# Editing an antibody Fv against a Lachnospiraceae YopX domain protein

The surface covered by this antibody Fv combined hydrophobic strand residues, a tyrosine-bearing loop and exposed charges of both signs. It belonged to a YopX protein domain-containing protein from Lachnospiraceae, of which the sequence shown may be one domain. All structures and binding effects here were computed rather than measured.

Target: MRIRGFNEKKQEWVIIEITDGGAMVGLENWYDIASCSVGVSTEKADMRGKEVFQGDIILSYSTDIEMEIKYGCYQSYCPEDKCVMNNIGFYAVGETLKDMPIGPLDEYAIVIANTYGK

Starting Fv: VH: QVQLVQSGAEVKKPGSSVKVSCKASGGSLKRVYYSWVRQAPGQGLEWMGGIDPILGTANYAQKFQGRVTITADESTSTAYMELSSLRSEDTAVYYCARSNIIDALSGSPRLLGPKIWGQGTTVTVSS VL: QSALTQPASVSASPGQSITISCTGTSSVDLEDEEVSWYQQHPGKAPKLLIFDDNLRASGVSHRFSGSKSGNTASLTISGLQAEDEADYYCASSDDSGIVVFGTGTKVTVL

This is the structural model for those sequences.
């Protein structure tokens, strides 16, 4: 699991990683982190190979719609039935769009910004 | 889906001017770039210039510098191209096209190539 | 500004692969530029196939692939089909807002 945060003093992004064995890598760099910048990696890449994190704003290149990548509880609709499903995980939010699962980000997404602005 | 709709065909006399419009419908207008590209009969694509509506400054191909004026109205999502001092060799189909500008917040903004194309506007210059 | 150099025509039989080259000019080094590729059928507007050197636009067949090495970009069409008969253009885009198109390549399916 990979987590990013922005170091306000150094003006740079820092990543910590929790390995399969539970070890934390990169903690020595995790200081002066803006709490509102913190995001968990989707462990997926966009079309250009850029790792995508919670709080990223992506452009869907197929639809020209901008969406925010979030993590949490979201509802999805099964069109086959009128079944609304409760899900926990990464999802995308766009203006005038229902929340949706992120899917294969490397097939359609380009990271263009993030909610922190750095 | 975003569409670019251009103004209709024009027939002009030599020495006059033409102004072609290009209206975007649907989608977001965040960091985009409008290009004007012409194609004479039987010829290739020729870039004339482009504009970032947010910055408001236009870029022009050297060949057209001084004859072409490109503007944008971000409130109506419309770009314009005006070509003056028309000659018979300006007879062509004029396309508008829209590109995305990416990585603006990373400090290294990049212009991607024209992506969405208008239907084209035929301009005929004859005496 | 000179156009990017492409071969005037390329032809092959259905099912074969072709490669179209695109070479920069004295003022445009493709190593430093974004390269895109377009397909144009007669009477139609160009259609984006490849952007950012090697990324396929939405809905574009995996038979189309792009690459770039130094000052030369290439478009490869594998499994050539009749509907691939069209004109093909490369274009370069720089971060100052200048775009340059290639001379164009007519692809003929024999």
């Amino acid at each position: 699991m990979r987590i990013r945060g922005f170091n306000e003093k150094k003006q740079e992004w820092v990543i910590i990683e929790i390995t399969d064995g539970g070890a934390m890598v990169g903690l020595e760099n995790w200081y002066d982190i803006a709490s509102c910048s913190v995001g968990v990696s989707t462990e997926k890449a966009d079309m250009r190979g850029k790792e995508v994190f919670q709080g990223d704003i992506i452009l869907s290149y197929s639809t020209d719609i901008e969406m925010e990548i979030k993590y949490g509880c979201y509802q999805s609709y099964c069109p086959e039935d009128k079944c609304v499903m409760n899900n926990i995980g990464f999802y995308a939010v766009g203006e005038t769009l229902k929340d949706m699962p992120i899917g294969p980000l490397d097939e359609y997404a380009i990271v263009i910004a993030n909610t922190y602005g750095k | 889906q975003v569409q670019l709709v251009q103004s209709g065909a024009e027939v002009k006399k030599p020495g006059s001017s033409v102004k072609v419009s290009c209206k975007a419908s649907g989608g977001s207008l965040k960091r985009v770039y409008y290009s004007w590209v012409r194609q004479a009969p039987g010829q290739g694509l020729e870039w004339m210039g482009g504009i970032d509506p947010i910055l408001g400054t236009a870029n022009y191909a050297q060949k057209f510098q001084g004859r072409v004026t490109i503007t944008a109205d971000e409130s109506t999502s419309t770009a314009y191209m005006e070509l003056s001092s028309l000659r018979s060799e300006d007879t062509a189909v004029y396309y508008c096209a829209r590109s995305n500008i990416i990585d603006a917040l990373s400090g290294s903004p990049r212009l991607l190539g024209p992506k969405i194309w208008g239907q084209g506007t035929t301009v005929t210059v004859s005496s | 500004q000179s156009a990017l150099t492409q071969p005037a025509s390329v032809s092959a039989s259905p099912g074969q692969s072709i490669t179209i080259s695109c070479t920069g000019t004295s003022s445009v080094d493709l190593e430093d530029e974004e390269v895109s590729w377009y397909q144009q059928h007669p009477g139609k507007a160009p259609k984006l196939l490849i952007f950012d050197d090697n990324l396929r636009a939405s809905g574009v067949s995996h038979r189309f692939s792009g690459s770039k090495s130094g000052n030369t970009a290439s478009l490869t069409i594998s499994g050539l089909q009749a509907e691939d008969e069209a004109d093909y253009y490369c274009a370069s885009s720089d971060d100052s807002g200048i775009v340059v198109f290639g001379t164009g390549t007519k692809v003929t399916v024999l």

Numbering runs sequentially along each chain. Antibody residues are labelled heavy-chain or light-chain, and each mutant was compared with the working design, the best one so far.

## Heavy-chain L105P/I116S with light-chain L55F/S58N

In CDR-H3, heavy-chain L105 rested on target A113 and I116 grazed target D64. In CDR-L2, light-chain L55 lay against target M47 and S58 against target S62. Replacing all four probably left the Fv binding much less tightly, and the edits were dropped. The mutant had no reliable pose, and the loss could not be traced to any one edit.

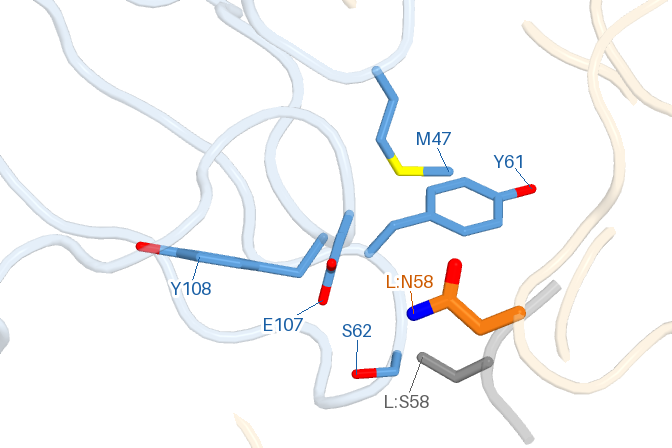
Light-chain S58N near target M47, Y61 and S62, with the old side chain gray, the new one orange and target residues blue. Throughout, dashed lines are the polar contacts of just the one model drawn; the discussion ignores those that don't recur across predictions.

## Heavy-chain I102K

Heavy-chain I102, in CDR-H3, nestled against target R48, I110 and I112. Lysine likely made the Fv a looser binder, so isoleucine stayed. No dependable complex emerged, but a positive charge is plausibly a poor fit between two isoleucines and an arginine.

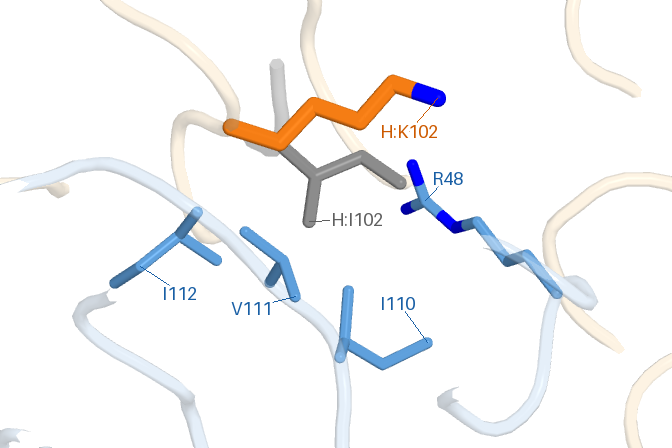
Heavy-chain I102K with target R48, I110, V111 and I112.

## Heavy-chain D103M

Heavy-chain D103, also in CDR-H3, formed a salt bridge with target R48. Predicted affinity was compromised by methionine, and the edit was discarded. The binding mode became uncertain. Removing an acid beside target R48, with the positive heavy-chain R110 also nearby, may have upset the local charge balance.

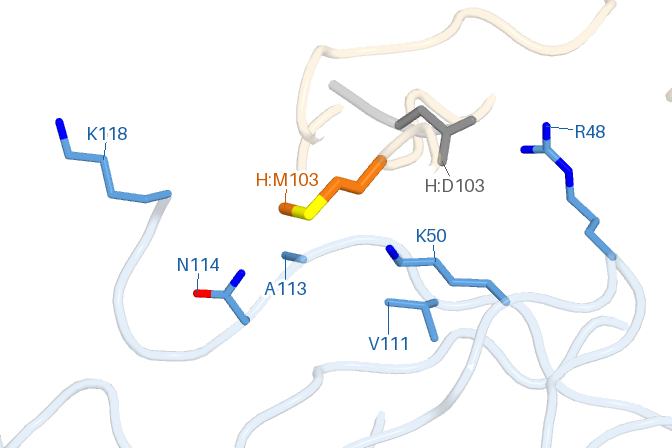
Heavy-chain D103M with target R48, K50, A113 and K118.

## Heavy-chain L105V with light-chain L55F

These edits replaced the leucines touching target A113 and M47, respectively. The mutant was predicted to bind far less favorably than the working design, which was retained. It gave no trustworthy pose. Like the first mutant, it combined light-chain L55F with a change at heavy-chain 105, so either or both could have been responsible.

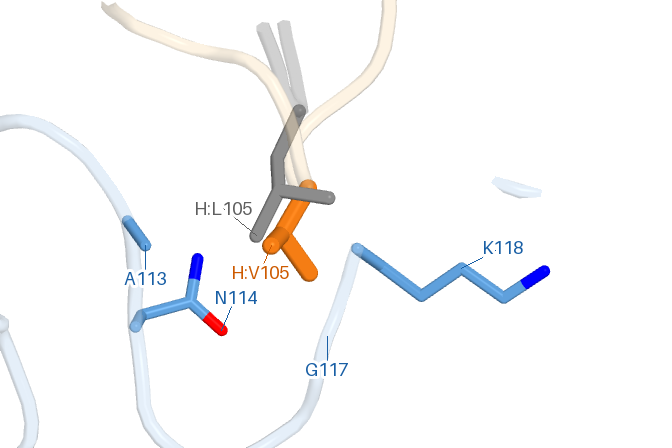
Heavy-chain L105V with target A113, N114, G117 and K118.

## Heavy-chain R110E

Heavy-chain R110, in CDR-H3, sat close to target R48, another positive charge. Glutamate probably left the Fv binding more tightly, and this mutant became the working design. Heavy-chain E110 formed a salt bridge with target R48, as did light-chain D52. Relief of repulsion was a likely cause, possibly helped by the new pairings.

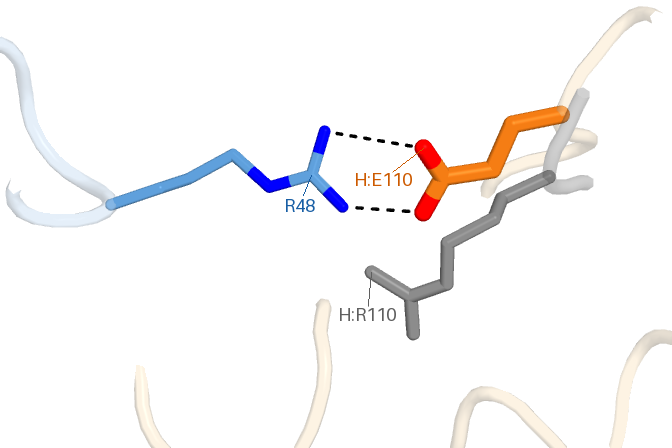
Heavy-chain R110E with target R48.

## Heavy-chain D52L/L105D

Heavy-chain D52, in CDR-H2, had no stable contact with the target, while L105 still rested on target A113. The pair likely made the Fv a tighter binder, and both edits were carried forward.

Heavy-chain L52 made no lasting contact either, but D105 formed a salt bridge with target K50. Heavy-chain R31 paired with target E66 and leaned on I112. Heavy-chain I102 gained packing against target R48, while heavy-chain L112 left target Y61. An acid may have suited this basic edge of the site, although neither edit was tested alone.

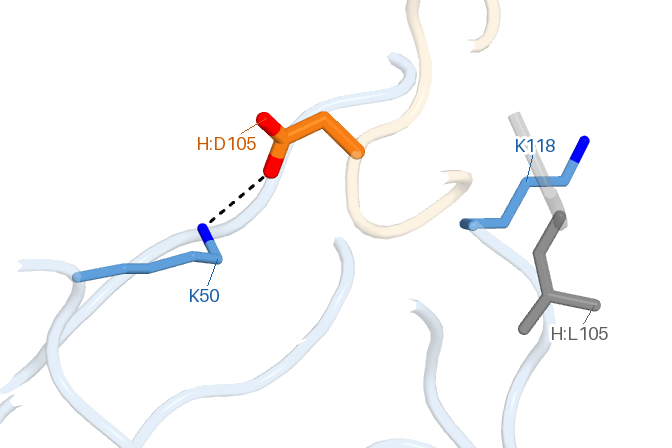
Heavy-chain L105D with target K50 and K118, the old binder laid onto the new pose.

## Heavy-chain K30R

Heavy-chain K30, in CDR-H1, had touched target E66 at the start but no longer did so consistently. Predicted affinity was essentially unaltered by arginine, and lysine stayed. The new side chain also lacked a persistent contact, so trading one positive residue for another presumably changed little.

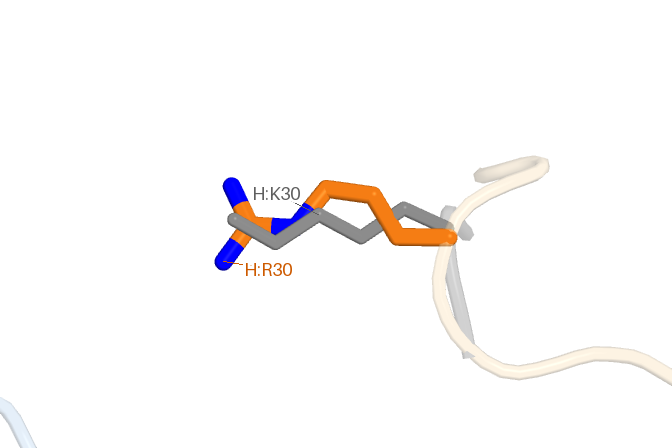
Close-up of heavy-chain K30R, with no target residue near enough to draw.

## Light-chain S96E

Light-chain S96, in CDR-L3, made no sustained contact with the target. In simulations, the mutant was predicted to bind about as favorably as the working design, and it did not replace it. The glutamate found no partner, which probably explained why the added charge mattered so little.

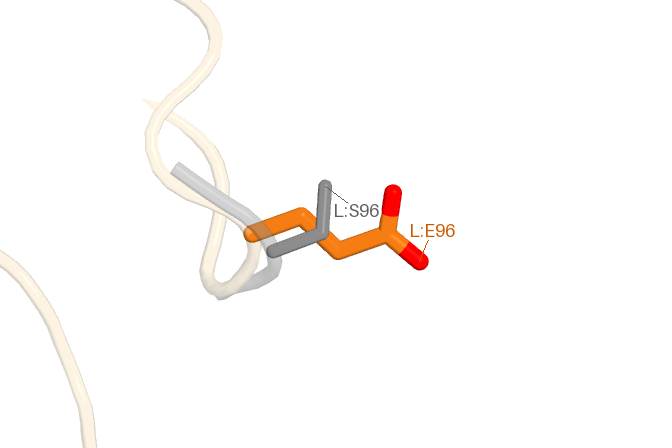
Close-up of light-chain S96E, with no target residue near enough to draw.

## Heavy-chain I54S

Heavy-chain I54, in CDR-H2, had no regular partner on the target. Serine probably left the Fv binding more tightly, and the edit entered the working design. The serine had no partner either, and heavy-chain V2 lost its packing on target D64. These contacts did not explain the gain.

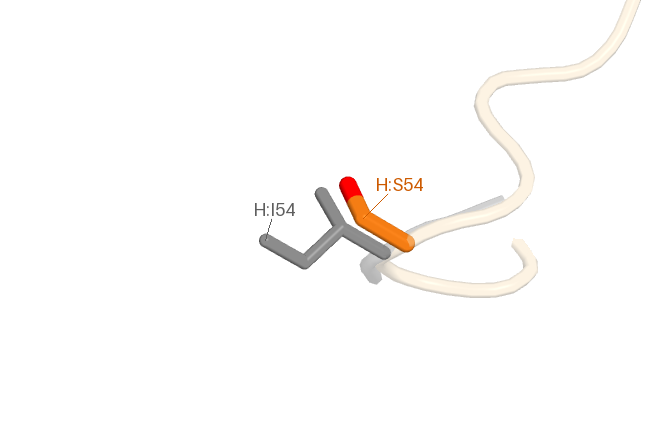
Close-up of heavy-chain I54S, with no target residue near enough to draw.

## Heavy-chain L29Y/D103L/A104F/D105Y

Heavy-chain L29, in CDR-H1, lay against target D64 and E66. Heavy-chain D103 and A104 both made backbone hydrogen bonds with the backbone of target I112, and A104 also packed against target V111 and I112. Heavy-chain D105 paired with target K50. Together, the edits likely made the Fv a looser binder, and none was kept.

Heavy-chain Y29 added a contact with target L59, and Y105 lay on target A113, N114 and K118 in place of the salt bridge. Heavy-chain L103 and F104 only brushed the target, without the backbone bonds. Heavy-chain R98 and L112 regained target D64 and Y61, respectively, but heavy-chain I102 and light-chain D52 lost packing on target R48. The bulkier, uncharged loop may have fitted poorly along the target strand.

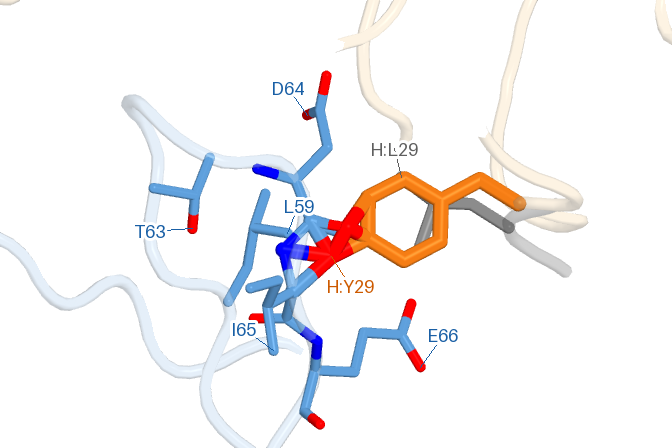
Heavy-chain L29Y with target L59, D64 and E66.

## Heavy-chain L55S

Heavy-chain L55, in CDR-H2, did not engage the target consistently. Predicted affinity was about the same with serine, so leucine remained. The serine stayed out of the interface too. Heavy-chain V2 returned to target D64 while heavy-chain L29 left target D64 and E66, suggesting that these contacts mattered little or offset each other.

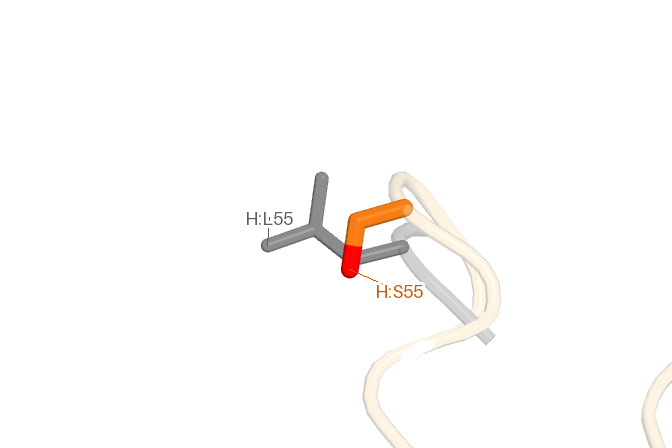
Close-up of heavy-chain L55S, with no target residue near enough to draw.

## Heavy-chain Y34F/D103E/P109Y with light-chain S96E

Of these four residues, only heavy-chain D103 held a steady contact, its backbone hydrogen bond with target I112. Heavy-chain Y34 sat in CDR-H1 and P109 in CDR-H3. The mutant was predicted to bind more favorably than the working design, and all four edits were adopted.

Heavy-chain E103 kept the backbone bond and added packing on target A113, while the other three remained without stable contacts. Heavy-chain R98 gained a salt bridge with target D64. Heavy-chain L29 left target D64 and E66, and heavy-chain A104 left target V111. The longer acid may have helped, but only light-chain S96E had been tested alone, with no clear effect.

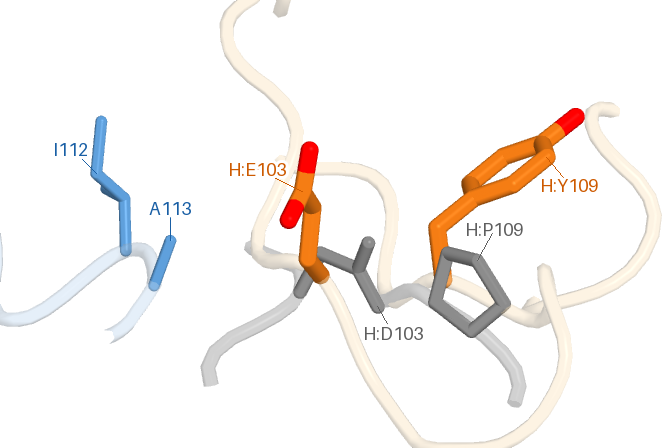
Heavy-chain D103E/P109Y with target I112 and A113.

## Heavy-chain E110M

Heavy-chain E110 held its salt bridge with target R48. Methionine probably left the Fv binding about as tightly, and glutamate was retained. Heavy-chain M110 packed against the arginine instead. Since a neutral side chain served about as well, the earlier gain here may have come mainly from removing the positive charge.

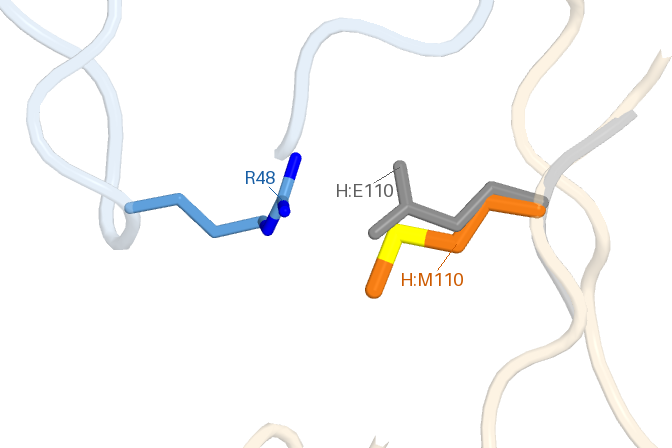
Heavy-chain E110M with target R48.

## Light-chain F51Y

Light-chain F51, a framework residue, lay against target M47, Y61 and I110. Tyrosine likely made the Fv neither tighter nor looser as a binder, and it was not adopted. It kept target Y61 and I110 but lost M47, while light-chain E34 gained a salt bridge with target R48. The shared aromatic ring apparently supplied most of the useful packing.

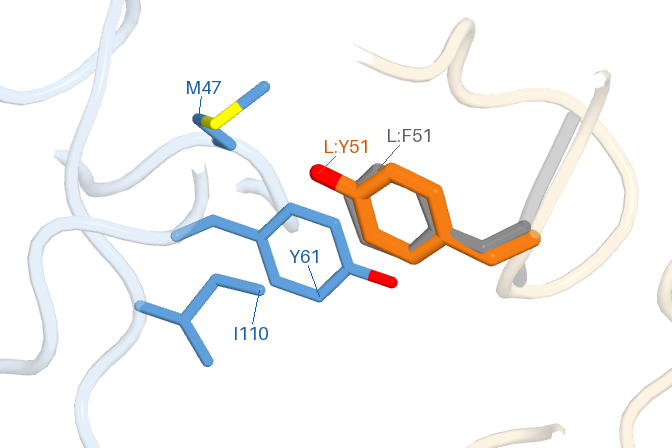
Light-chain F51Y with target M47, Y61 and I110.

## Heavy-chain N100L/E103W/D105E/K115V

All four positions lay in CDR-H3. Heavy-chain N100 packed on target L59 and hydrogen-bonded to target D64. Heavy-chain E103 held target I112 and A113, while D105 by now only grazed target K118. Heavy-chain K115 lay on target Y61, hydrogen-bonded to its backbone and formed a salt bridge with target D64. Predicted affinity was severely compromised, and the edits were rejected.

The pose shifted. Heavy-chain L100 rested on target Y61, while W103, E105 and V115 made only glancing contacts. Heavy-chain V2 picked up target S62 and T63, and heavy-chain R31 reached target L59. Light-chain F51 left target I110, and both heavy-chain I102 and light-chain D52 lost packing on target R48. Removing several polar anchors at once was a plausible cause, though no single edit could be blamed.

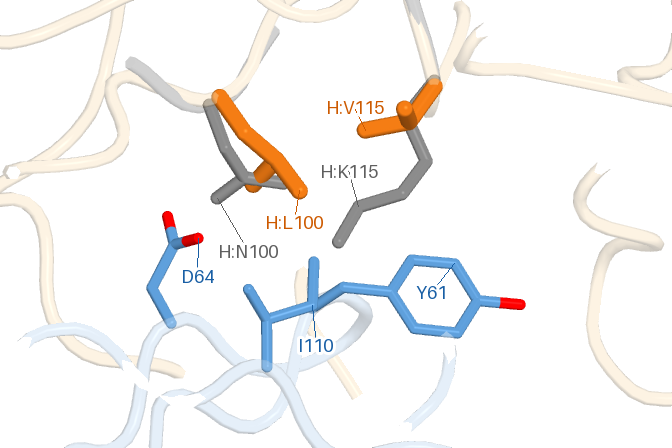
Heavy-chain N100L/K115V with target Y61, D64 and I110, the old binder laid onto the new pose.

## Light-chain L55I/S58T

Light-chain L55 lay against target M47 and R48, and light-chain S58 against target S62. The modelled mutant bound about as favorably as the working design, which stayed unchanged. Both new residues kept those contacts, and light-chain E34 gained a salt bridge with target R48. Similar size and chemistry probably made the swaps tolerable.

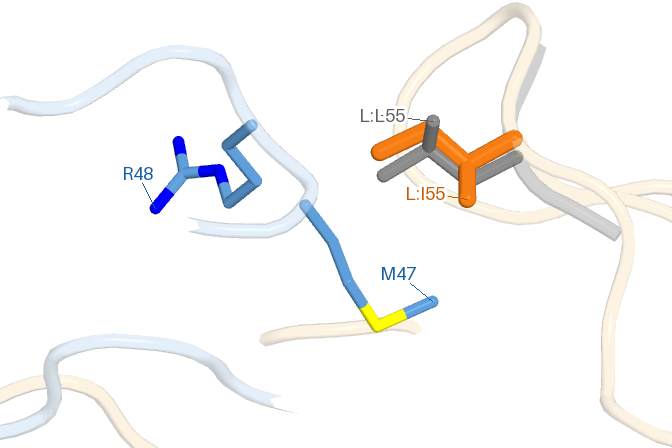
Light-chain L55I with target M47 and R48.

## The final design

The best design carried heavy-chain Y34F/D52L/I54S/D103E/L105D/P109Y/R110E and light-chain S96E. It was predicted to bind far better than the starting Fv, with a confidently modelled interface.

Final Fv: VH: QVQLVQSGAEVKKPGSSVKVSCKASGGSLKRVYFSWVRQAPGQGLEWMGGILPSLGTANYAQKFQGRVTITADESTSTAYMELSSLRSEDTAVYYCARSNIIEADSGSYELLGPKIWGQGTTVTVSS VL: QSALTQPASVSASPGQSITISCTGTSSVDLEDEEVSWYQQHPGKAPKLLIFDDNLRASGVSHRFSGSKSGNTASLTISGLQAEDEADYYCASSDDEGIVVFGTGTKVTVL

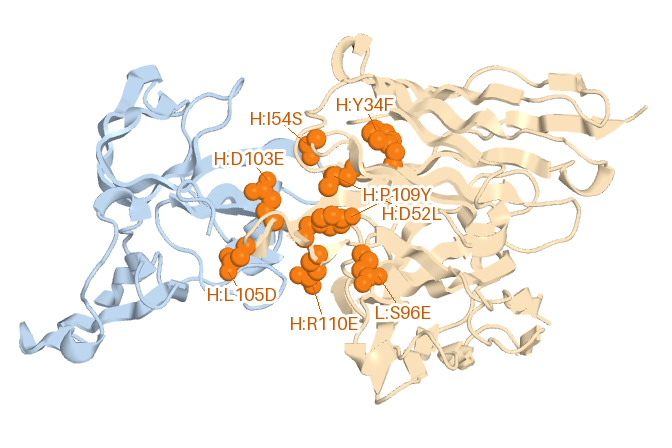
The whole final complex, with the target pale blue, the binder pale orange and side chains that differ from the start as orange spheres.

## What this target wants from a binder

The predictions favored acidic or neutral partners around target R48. Heavy-chain 110 accepted glutamate or methionine, and light-chain D52 supplied another salt bridge. They also favored hydrophobic isoleucine at heavy-chain 102, against target I110 and I112, and an acid at heavy-chain 103, whose backbone paired with target I112.

On the acidic side, the best model placed heavy-chain R98, N100 and K115 around target D64, and heavy-chain R31 against target E66, although none was tested alone. Light-chain L48 and an aromatic ring at light-chain 51 covered target Y61. Leucine or isoleucine at light-chain 55 suited target M47, and serine or threonine at light-chain 58 suited target S62.

The predictions most clearly disfavored positive charge at heavy-chain 102 or 110 and methionine at heavy-chain 103. On evidence from combined edits only, they also argued against bulky hydrophobic residues across heavy-chain 103 to 105, phenylalanine at light-chain 55, and removing the polar side chains at heavy-chain 100 and 115.